The target is YnaB, an uncharacterized protein from Bacillus subtilis.

Target sequence: MEDATFHFKDPASPQEISDIEQKLGVTFPNDYKEFLLQHNGMEMFDGIEILSLEGIIEYNEVQDFPEGYVLIGYHFDGRYVIDTNKSKNGLGYMLYLDSIDDIEDAINLDSNFEIWFDMLVSLNGTKYWEVNPNLQEYYKLVSE

Starting antibody Fv, with each chain numbered sequentially: VH: QVQLQESGPGLVKPSETLSLTCTVSGFTAEVYYDHWVRQAPGKGLEWLGVIGRFGGTTYNTPFTSRLTISVDTSKNQFSLKLSSVTAADTAVYYCARYTPPFDFHWGQGTLVTVSS VL: EIVLTQSPDFQSVTPKEKVTITCRASQSVSNSLHWYQQKPDQSPKLLIKHASTLESGIPSRFSGSGSGTDFTLTINSLEAEDAATYYCQQTKNMPLTFGQGTKLEIK

Predicted structure:
């Protein structure tokens, strides 16, 4: 369902994705790569930003993350991060960092990109892990 | 340096639409969000709403029926329209641009008086 | 909506004294609490971001502390130019909200 609060950017190429993976020393999860192949970034209602590959380079340069963690988005003062070590092991890999919290204080959403994205869209950008812990638990169970 | 400048009529009649434009110059960051904030004479700051560079909006609840924020990226501008104004809408209106990590750039503000 | 309540509303202060202004949030805002200074006929000026990080160009006599719901702005040796109204702001959740303000005057 298209909405005036969404802006989808043009697709990234497979080569652009591979180049960024090599630069960062990571392998992106398949569902996140599928998103990038359709849209190289997105702005969503409530000030939610999914970064383009170019933005990922720019904004990750100032992060002090352990190896394997990649900032991919903002939600106001909050940050969305992929833990590529978890994704390699078939685990839910999405993290939320509140404000200036360090990675060790991240809220583990225990979901992949696709489930996280669908939940945010379905809930109109609500940070569901903060409002109703039971909803977060339900979505962890369906994220596989 | 980043500069924001509000423009529009300083006097608006009751029941009409208040319309302001903010022009931004000197800005270079890729990710930003544009805000409107107002301050009635002698009162505190009141957040009105925000718009992303591609048109996504969130409005403060009291204003959802009357407020429209829009962007024109080709002119590096964003705008505010507040319909059905009353004397309670008399205020200094500020535009501001947020960029992560936290940085807010404010305009100088413009007084809009609602008077019959 | 997150309500921010500042204390005091007004304070008359002698130069060189230490000034403390508090901001209490109706629910946790973690570290997403910022402090502004506003002088008459001017736009708000950012002093402290994320509870305790001093903005570039702001004198070191300003400091901020706190997390969650209780925050403090401190001016460690008040100067005459510090006479202004001070606001806290939260950016944890929409709608963004400000405290009601604290006006400082020089005695």
């Amino acid at each position: 369902m298209e909405d005036a609060t969404f802006h989808f950017k043009d697709p990234a190429s497979p080569q652009e994705i591979s180049d960024i993976e090599q630069k960062l020393g990571v392998t992106f999860p398949n569902d996140y790569k599928e998103f990038l192949l359709q849209h190289n970034g997105m702005e969503m209602f409530d000030g939610i930003e999914i970064l383009s590959l170019e933005g990922i380079i720019e904004y990750n340069e100032v992060q002090d993350f352990p190896e394997g963690y990649v900032l991919i988005g903002y939600h106001f003062d909050g940050r969305y991060v992929i833990d590529t070590n978890k994704s390699k092991n078939g685990l839910g890999y999405m993290l939320y960092l509140d404000s200036i919290d360090d990675i060790e204080d991240a809220i583990n959403l225990d979901s992949n990109f696709e489930i996280w994205f669908d939940m945010l869209v379905s809930l109109n950008g609500t940070k569901y892990w903060e409002v109703n812990p039971n909803l977060q638990e339900y979505y962890k169970l369906v994220s596989e | 340096q980043v500069q924001l400048q509000e423009s529009g009529p300083g006097l608006v009649k009751p029941s009409e639409t208040l319309s302001l434009t903010c022009t931004v110059s000197g800005f270079t960051a890729e990710v930003y969000y544009d805000h409107w904030v107002r301050q009635a004479p002698g009162k505190g700051l009141e957040w009105l709403g925000v718009i992303g560079r591609f048109g996504g909006t969130t409005y403060n609840t009291p204003f959802t029926s009357r407020l429209t924020i829009s962007v024109d990226t080709s002119k590096n501008q964003f705008s505010l329209k507040l319909s059905s104004v009353t004397a309670a809408d008399t205020a200094v209106y500020y535009c501001a641009r947020y960029t992560p990590p936290f940085d807010f750039h404010w305009g100088q503000g413009t007084l809009v008086t609602v008077s019959s | 909506e997150i309500v921010l309540t500042q204390s005091p509303d007004f304070q008359s202060v002698t130069p060189k004294e230490k000034v403390t202004i508090t901001c209490r949030a109706s629910q946790s805002v973690s570290n997403s609490l910022h402090w502004y200074q506003q002088k008459p006929d001017q736009s708000p000026k950012l002093l402290i971001k994320h509870a305790s990080t001093l903005e570039s160009g702001i004198p070191s006599r300003f400091s901020g502390s706190g997390s969650g719901t209780d925050f403090t702005l401190t001016i460690n040796s008040l100067e005459a130019e510090d006479a202004a109204t001070y606001y806290c702001q939260q950016t944890k959740n929409m709608p963004l909200t400000f405290g009601q303000g604290t006006k400082l005057e020089i005695k």

All structures and binding effects described here are computed, and none comes from an experiment.

## Step 1: VH unchanged, VL H50M

VL H50, in CDR-L2, hydrogen-bonds to target D77 and rests against target I100. VL H50M is expected to hurt binding badly, so the starting design remains the reference, the best design so far. The variant cannot be placed reliably on the target. Methionine cannot replace the histidine's hydrogen bond, which suggests that this polar contact matters.

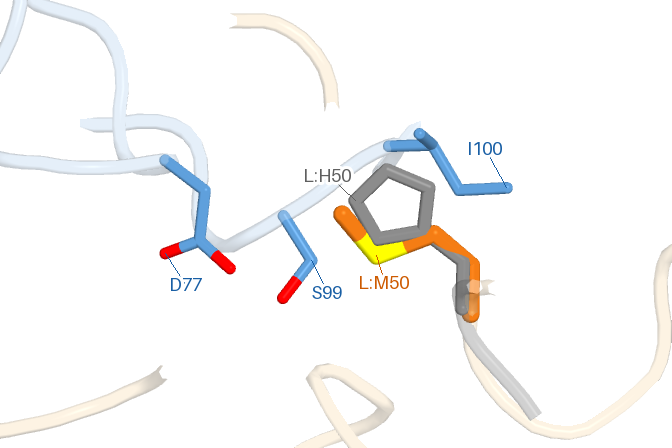
VL H50M near target D77, S99 and I100, with the old side chain gray, the new one orange and target residues blue. Only one of the repeated predictions is pictured each time, with dashes for its possible hydrogen bonds; the text counts only contacts that most of the models share.

## Step 2: VH R53S

VH R53S removes a CDR-H2 arginine that forms a salt bridge with target E49 but sits near the positive target K9. Predicted binding is essentially unchanged, and the reference stays. The serine makes no lasting contact, so losing an attraction and a repulsion together may roughly balance out.

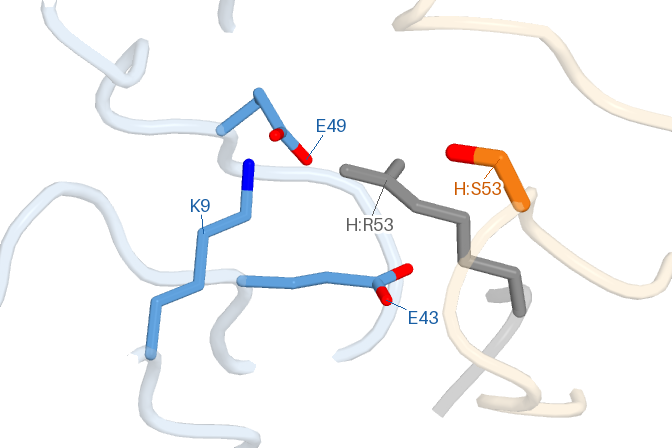
VH R53S with target K9, E43 and E49.

## Step 3: VH T58K

VH T58, also in CDR-H2, hydrogen-bonds to target D46. VH T58K is expected to neither help nor hurt, and is not kept. The lysine forms a salt bridge with target D46 and touches target F45, but VH E30 loses its links to target K9 and S52, perhaps cancelling the gain.

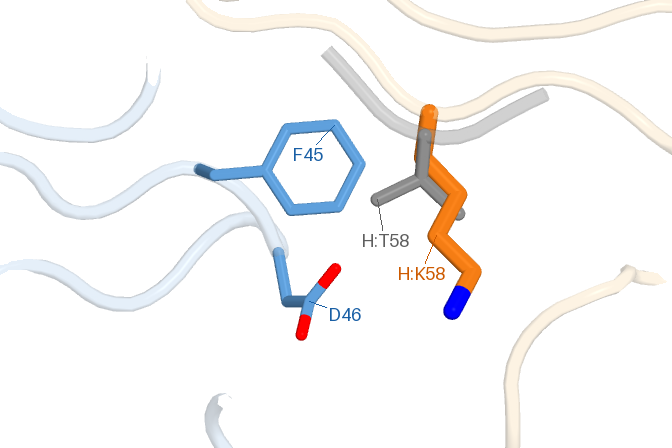
VH T58K beside target F45 and D46.

## Step 4: VH F54L

VH F54L replaces a CDR-H2 ring lying against target H7, K9 and E43. The variant is a better predicted binder and becomes the reference. Leucine keeps those neighbors, while backbone hydrogen bonds appear from VH L54 and G55 to target H7 and E43, and from VH G56 to target E43. The benefit may come from how the loop's main chain settles on the target.

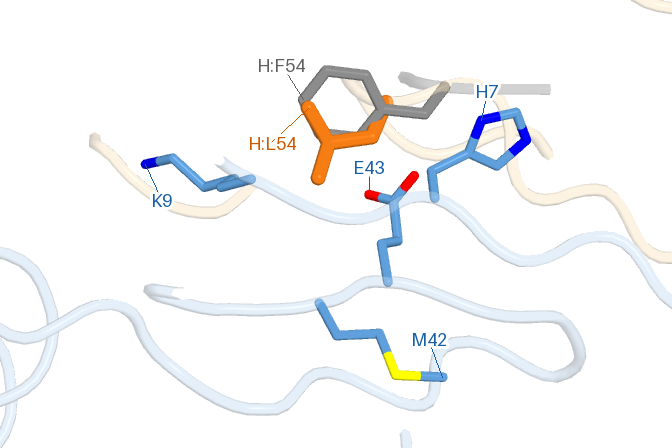
VH F54L among target H7, K9, M42 and E43.

## Step 5: VH G56A and P100L

VH G56 bonds through its backbone to target H7 and E43, and VH P100, in CDR-H3, touches target Y74. Together, VH G56A and P100L are expected to enhance affinity, and both enter the reference. The alanine retains the backbone bonds and adds packing against target E43 and M44, while the leucine reaches target Y59 as well as Y74. Burying more surface is a plausible cause, though neither substitution can be credited alone.

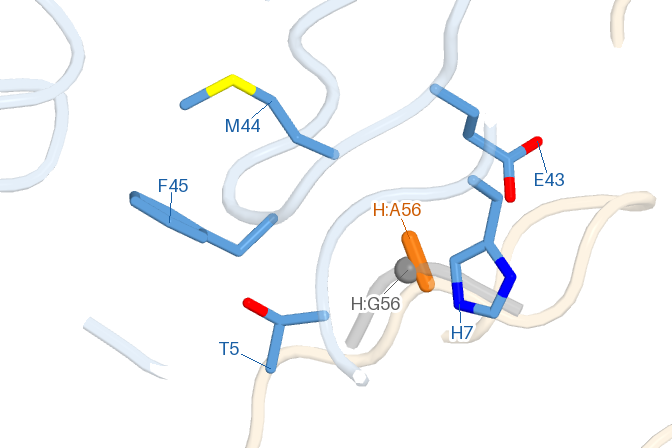
VH G56A with target T5, H7, E43, M44 and F45.

## Step 6: VH R53K and VL M94L

VH R53K alters an arginine that now pairs with target E43 and E49, and VL M94L alters a CDR-L3 methionine touching target D46 and F76. Predicted binding stays about level, so neither is adopted. The lysine keeps only a backbone bond to target E43, and the leucine loses target F76. As in step 2, the arginine's salt bridges look dispensable.

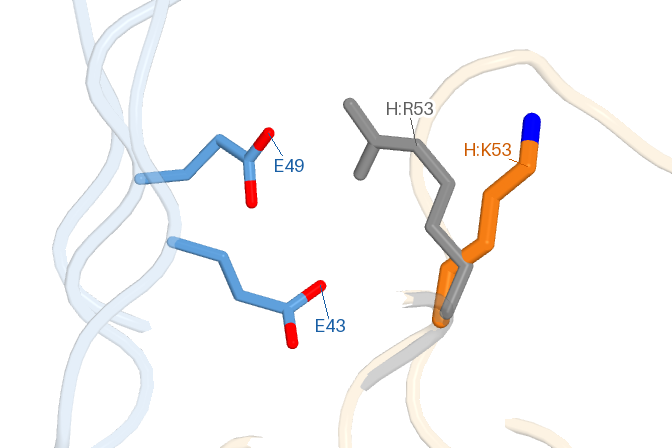
VH R53K near target E43 and E49.

## Step 7: VH Y33L, VL S32Q and VL N93Q

VH Y33, in CDR-H1, touches target E43 and G47 and hydrogen-bonds to target E49. VL S32, in CDR-L1, bonds to target D77 and S99, and VL N93, in CDR-L3, to target K127. With VH Y33L, VL S32Q and VL N93Q, predicted binding is sharply reduced, and the reference stands. No dependable binding arrangement emerges. Disturbing several polar contacts at once may be responsible, but their effects cannot be separated.

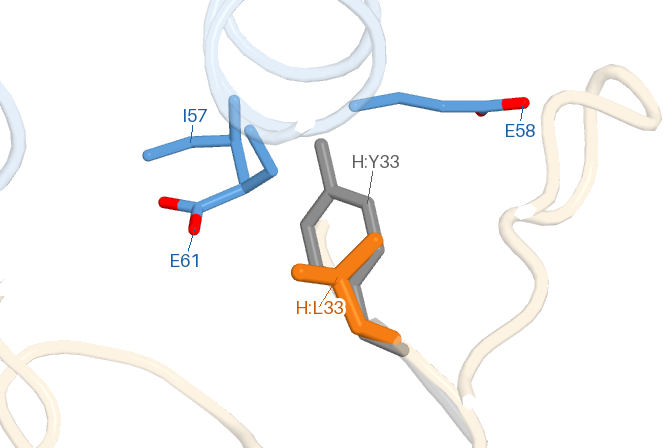
VH Y33L, with the reference binder overlaid on the variant's pose, near target I57, E58 and E61.

## Step 8: VH G55L, A56L and L100I

VH G55 and A56 make backbone bonds to target H7 and E43, while VH L100 lies against target Y59 and Y74. The variant carrying VH G55L, A56L and L100I is expected to be a much weaker binder and is set aside. VH L56 spreads over target A4 to H7, and VH I100 still meets both tyrosines. However, VH positions 55 and 56 lose their backbone bonds to target H7, and VH Y33 its bond to target E49. The extra bulk may displace CDR-H2, a reminder that more contact need not mean a better fit.

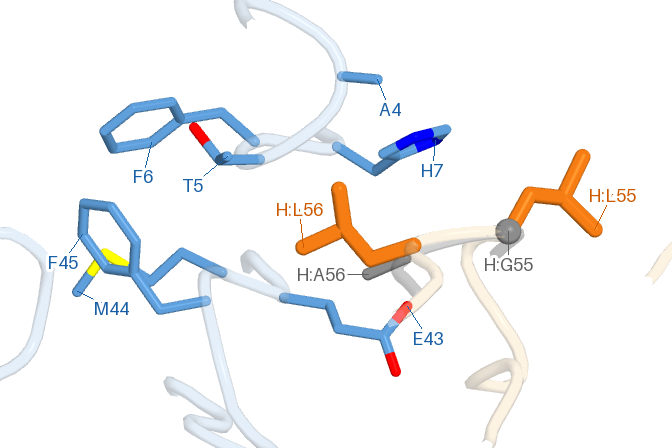
VH A56L and G55L with target A4, T5, F6, H7, E43, M44 and F45.

## Step 9: VL S32R and H50R

VL S32R and H50R replace two hydrogen-bond partners of target D77, which also contact target S99 and I100, respectively. The pair is expected to reduce affinity greatly and is dropped. The modelled complex is too uncertain to read contacts from. Although arginine complements an acidic patch in charge, two such long side chains may not fit where serine and histidine sit.

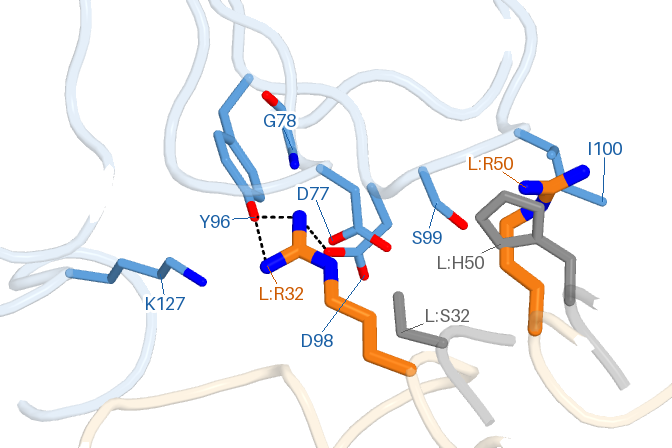
VL S32R and H50R with target D77, G78, Y96, D98, S99, I100 and K127.

## Step 10: VH G52H

VH G52, in CDR-H2, only grazes target E43. VH G52H gives a far poorer predicted binder, leaving the reference in place. The histidine contacts target E43, M44, F45 and G47 and bonds to the target backbone, but VH V31 loses target E49 and Y59, and VH Y33 loses its packing on target G47. Accommodating the rigid ring probably shifts CDR-H1 off its partners.

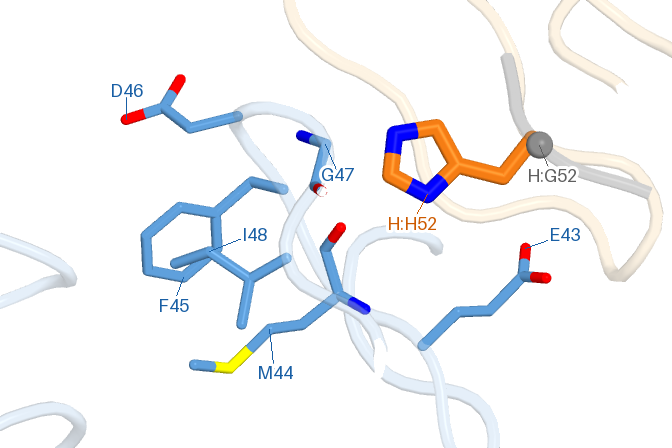
VH G52H beside target residues E43 through I48.

## Step 11: VH L54G

VH L54G removes the side chain resting on target H7, K9 and E43. Little change in affinity is predicted, and the reference keeps its leucine. Glycine gives up the packing but preserves the backbone bond to target E43, supporting the idea that the main chain matters most here.

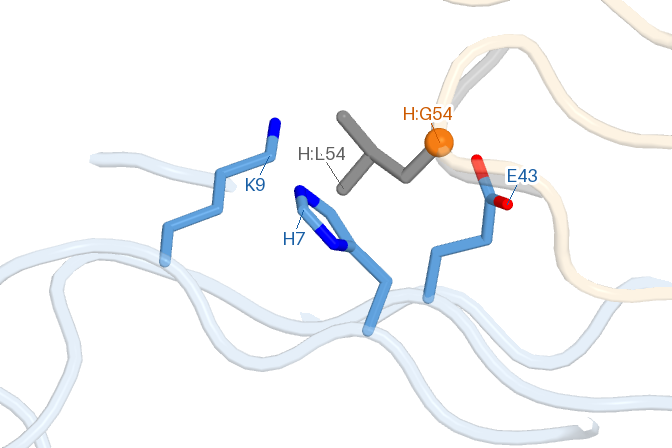
VH L54G with target H7, K9 and E43.

## Step 12: VH V31W, VH G52N and VL H50I

VH V31, in CDR-H1, contacts target E49 and Y59, VH G52 skims target E43, and VL H50 meets target D77 and I100. Combining VH V31W, VH G52N and VL H50I is expected to hurt severely, and none is retained. The antibody's position on the target is no longer well defined. Losing the histidine could be enough, judging by step 1, though either larger VH residue may contribute.

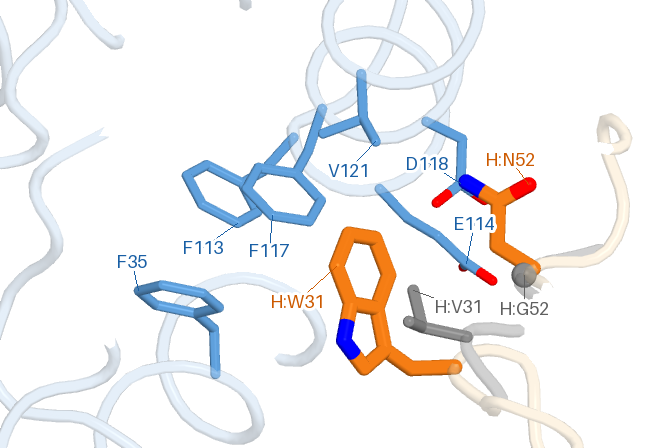
VH V31W and G52N, with the reference binder overlaid on the variant's pose, near target F35, F113, E114, F117, D118 and V121.

## Step 13: VH G55Q, VH L100V and VL M94Y

VH G55 bonds through its backbone to target H7 and E43, VH L100 touches target Y59 and Y74, and VL M94 touches target D46 and F76. Predicted binding is greatly reduced by VH G55Q, VH L100V and VL M94Y, so the reference holds. The valine and tyrosine keep their predecessors' partners, but the glutamine loses the backbone bonds, and VH H35 leaves target F76. Together with step 8, this hints that the loop needs glycine at VH 55, although neither step isolates it.

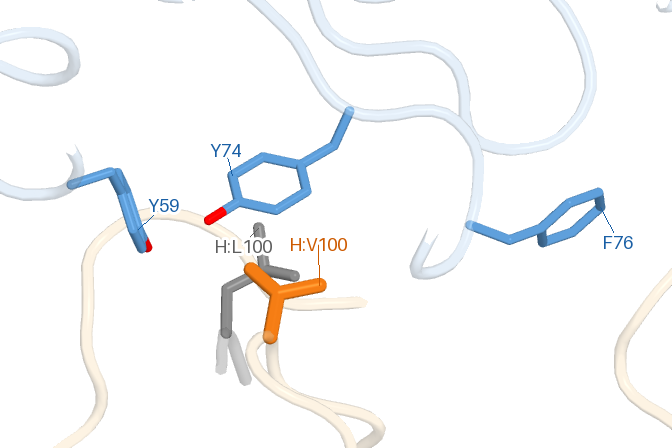
VH L100V near target Y59, Y74 and F76.

## Step 14: VH L54Y

VH L54Y puts a ring in place of the leucine contacting target H7, K9 and E43. The variant is expected to bind about as well as the reference and is not taken forward. Tyrosine touches the same residues and keeps the backbone bond to target E43. Since both glycine and tyrosine are tolerated, size alone does not explain why leucine outranks phenylalanine in step 4.

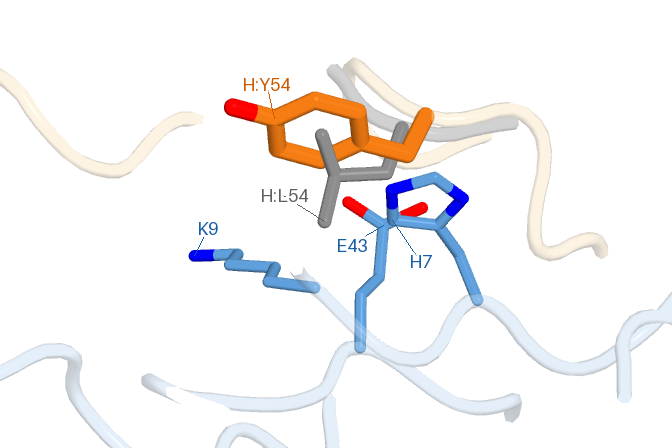
VH L54Y beside target H7, K9 and E43.

## Step 15: VH G52M, R53K and T57I

VH G52M, R53K and T57I all fall in CDR-H2, where the glycine brushes target E43, the arginine pairs with target E43 and E49, and the threonine just reaches target F45. This variant is expected to be a stronger binder and becomes the reference. Methionine lies against target E43, G47 and E49, lysine keeps only the backbone bond to target E43, and isoleucine remains peripheral. A flexible methionine may fill space that the histidine of step 10 cannot occupy without disruption, but the gain belongs to the three substitutions jointly.

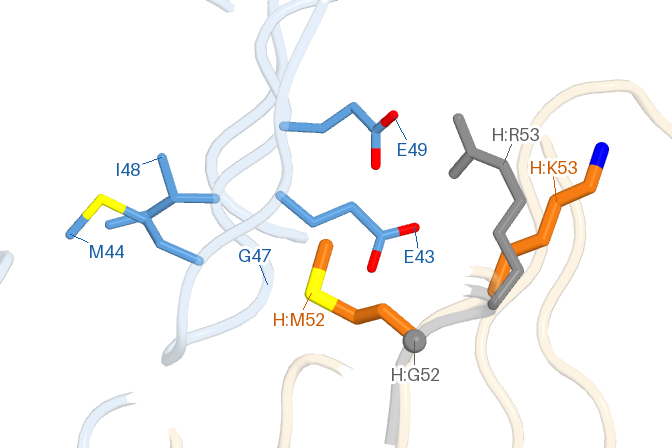
VH G52M and R53K with target E43, M44, G47, I48 and E49.

## Step 16: VH Y33F, VL N31K and VL M94L

VH Y33 hydrogen-bonds to target E49 and touches target F76, VL N31 in CDR-L1 touches target I100, and VL M94 touches target D46 and F76. With VH Y33F, VL N31K and VL M94L, predicted binding is about the same, and the reference is retained. All three new residues preserve that packing. Phenylalanine cannot bond to target E49 but picks up target G47, suggesting that the hydroxyl is dispensable in this setting.

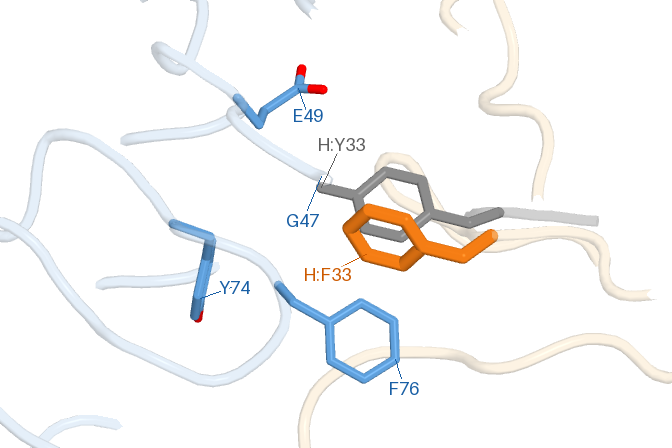
VH Y33F among target G47, E49, Y74 and F76.

## The resulting design

The best design is that of step 15, a far better predicted binder than the start, with a confidently modelled interface. It carries VH G52M, R53K, F54L, G56A, T57I and P100L, with VL unchanged.

Final sequence: VH: QVQLQESGPGLVKPSETLSLTCTVSGFTAEVYYDHWVRQAPGKGLEWLGVIMKLGAITYNTPFTSRLTISVDTSKNQFSLKLSSVTAADTAVYYCARYTLPFDFHWGQGTLVTVSS VL: EIVLTQSPDFQSVTPKEKVTITCRASQSVSNSLHWYQQKPDQSPKLLIKHASTLESGIPSRFSGSGSGTDFTLTINSLEAEDAATYYCQQTKNMPLTFGQGTKLEIK

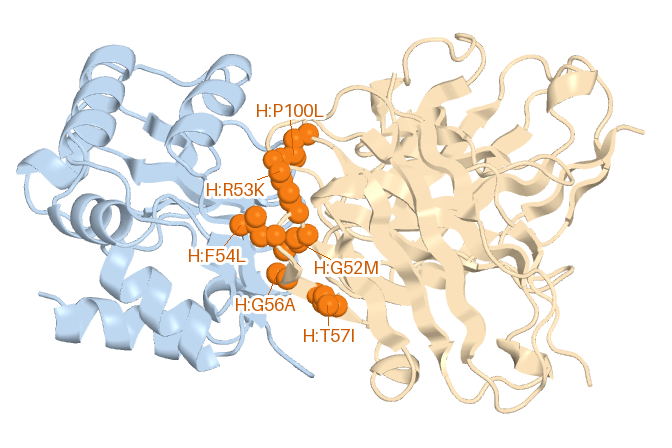
The whole final complex, with the target pale blue, the binder pale orange and side chains that differ from the start as orange spheres.

## What YnaB wants from a binder

The predictions favor a CDR-H2 whose backbone hydrogen-bonds to target H7 and E43. The preferred loop has flexible methionine at VH 52, glycine at VH 55 and small alanine at VH 56. Leucine suits VH 54, with glycine and tyrosine comparable, and VH 53 does not appear to need a salt bridge.

They also favor nonpolar packing by VH V31 on target E49 and Y59, by VH L100 on target Y59 and Y74, and around target F76 by an aromatic VH 33, VH H35, VH Y98, VL L96 and methionine or leucine at VL 94. Target D77 is best served by the compact hydrogen-bonding residues VL S32, H50 and T91. Salt bridges from VH E30 to target K9 and from VL K92 to target D98 and E130 are also modelled, though no substitution tests them.

The clearest changes to avoid are methionine at VL 50 and histidine at VH 52, each predicted to be very costly alone. Combined substitutions also argue, less directly, against other replacements of VL H50, long side chains at VL 32 and bulk at VH 55 and 56.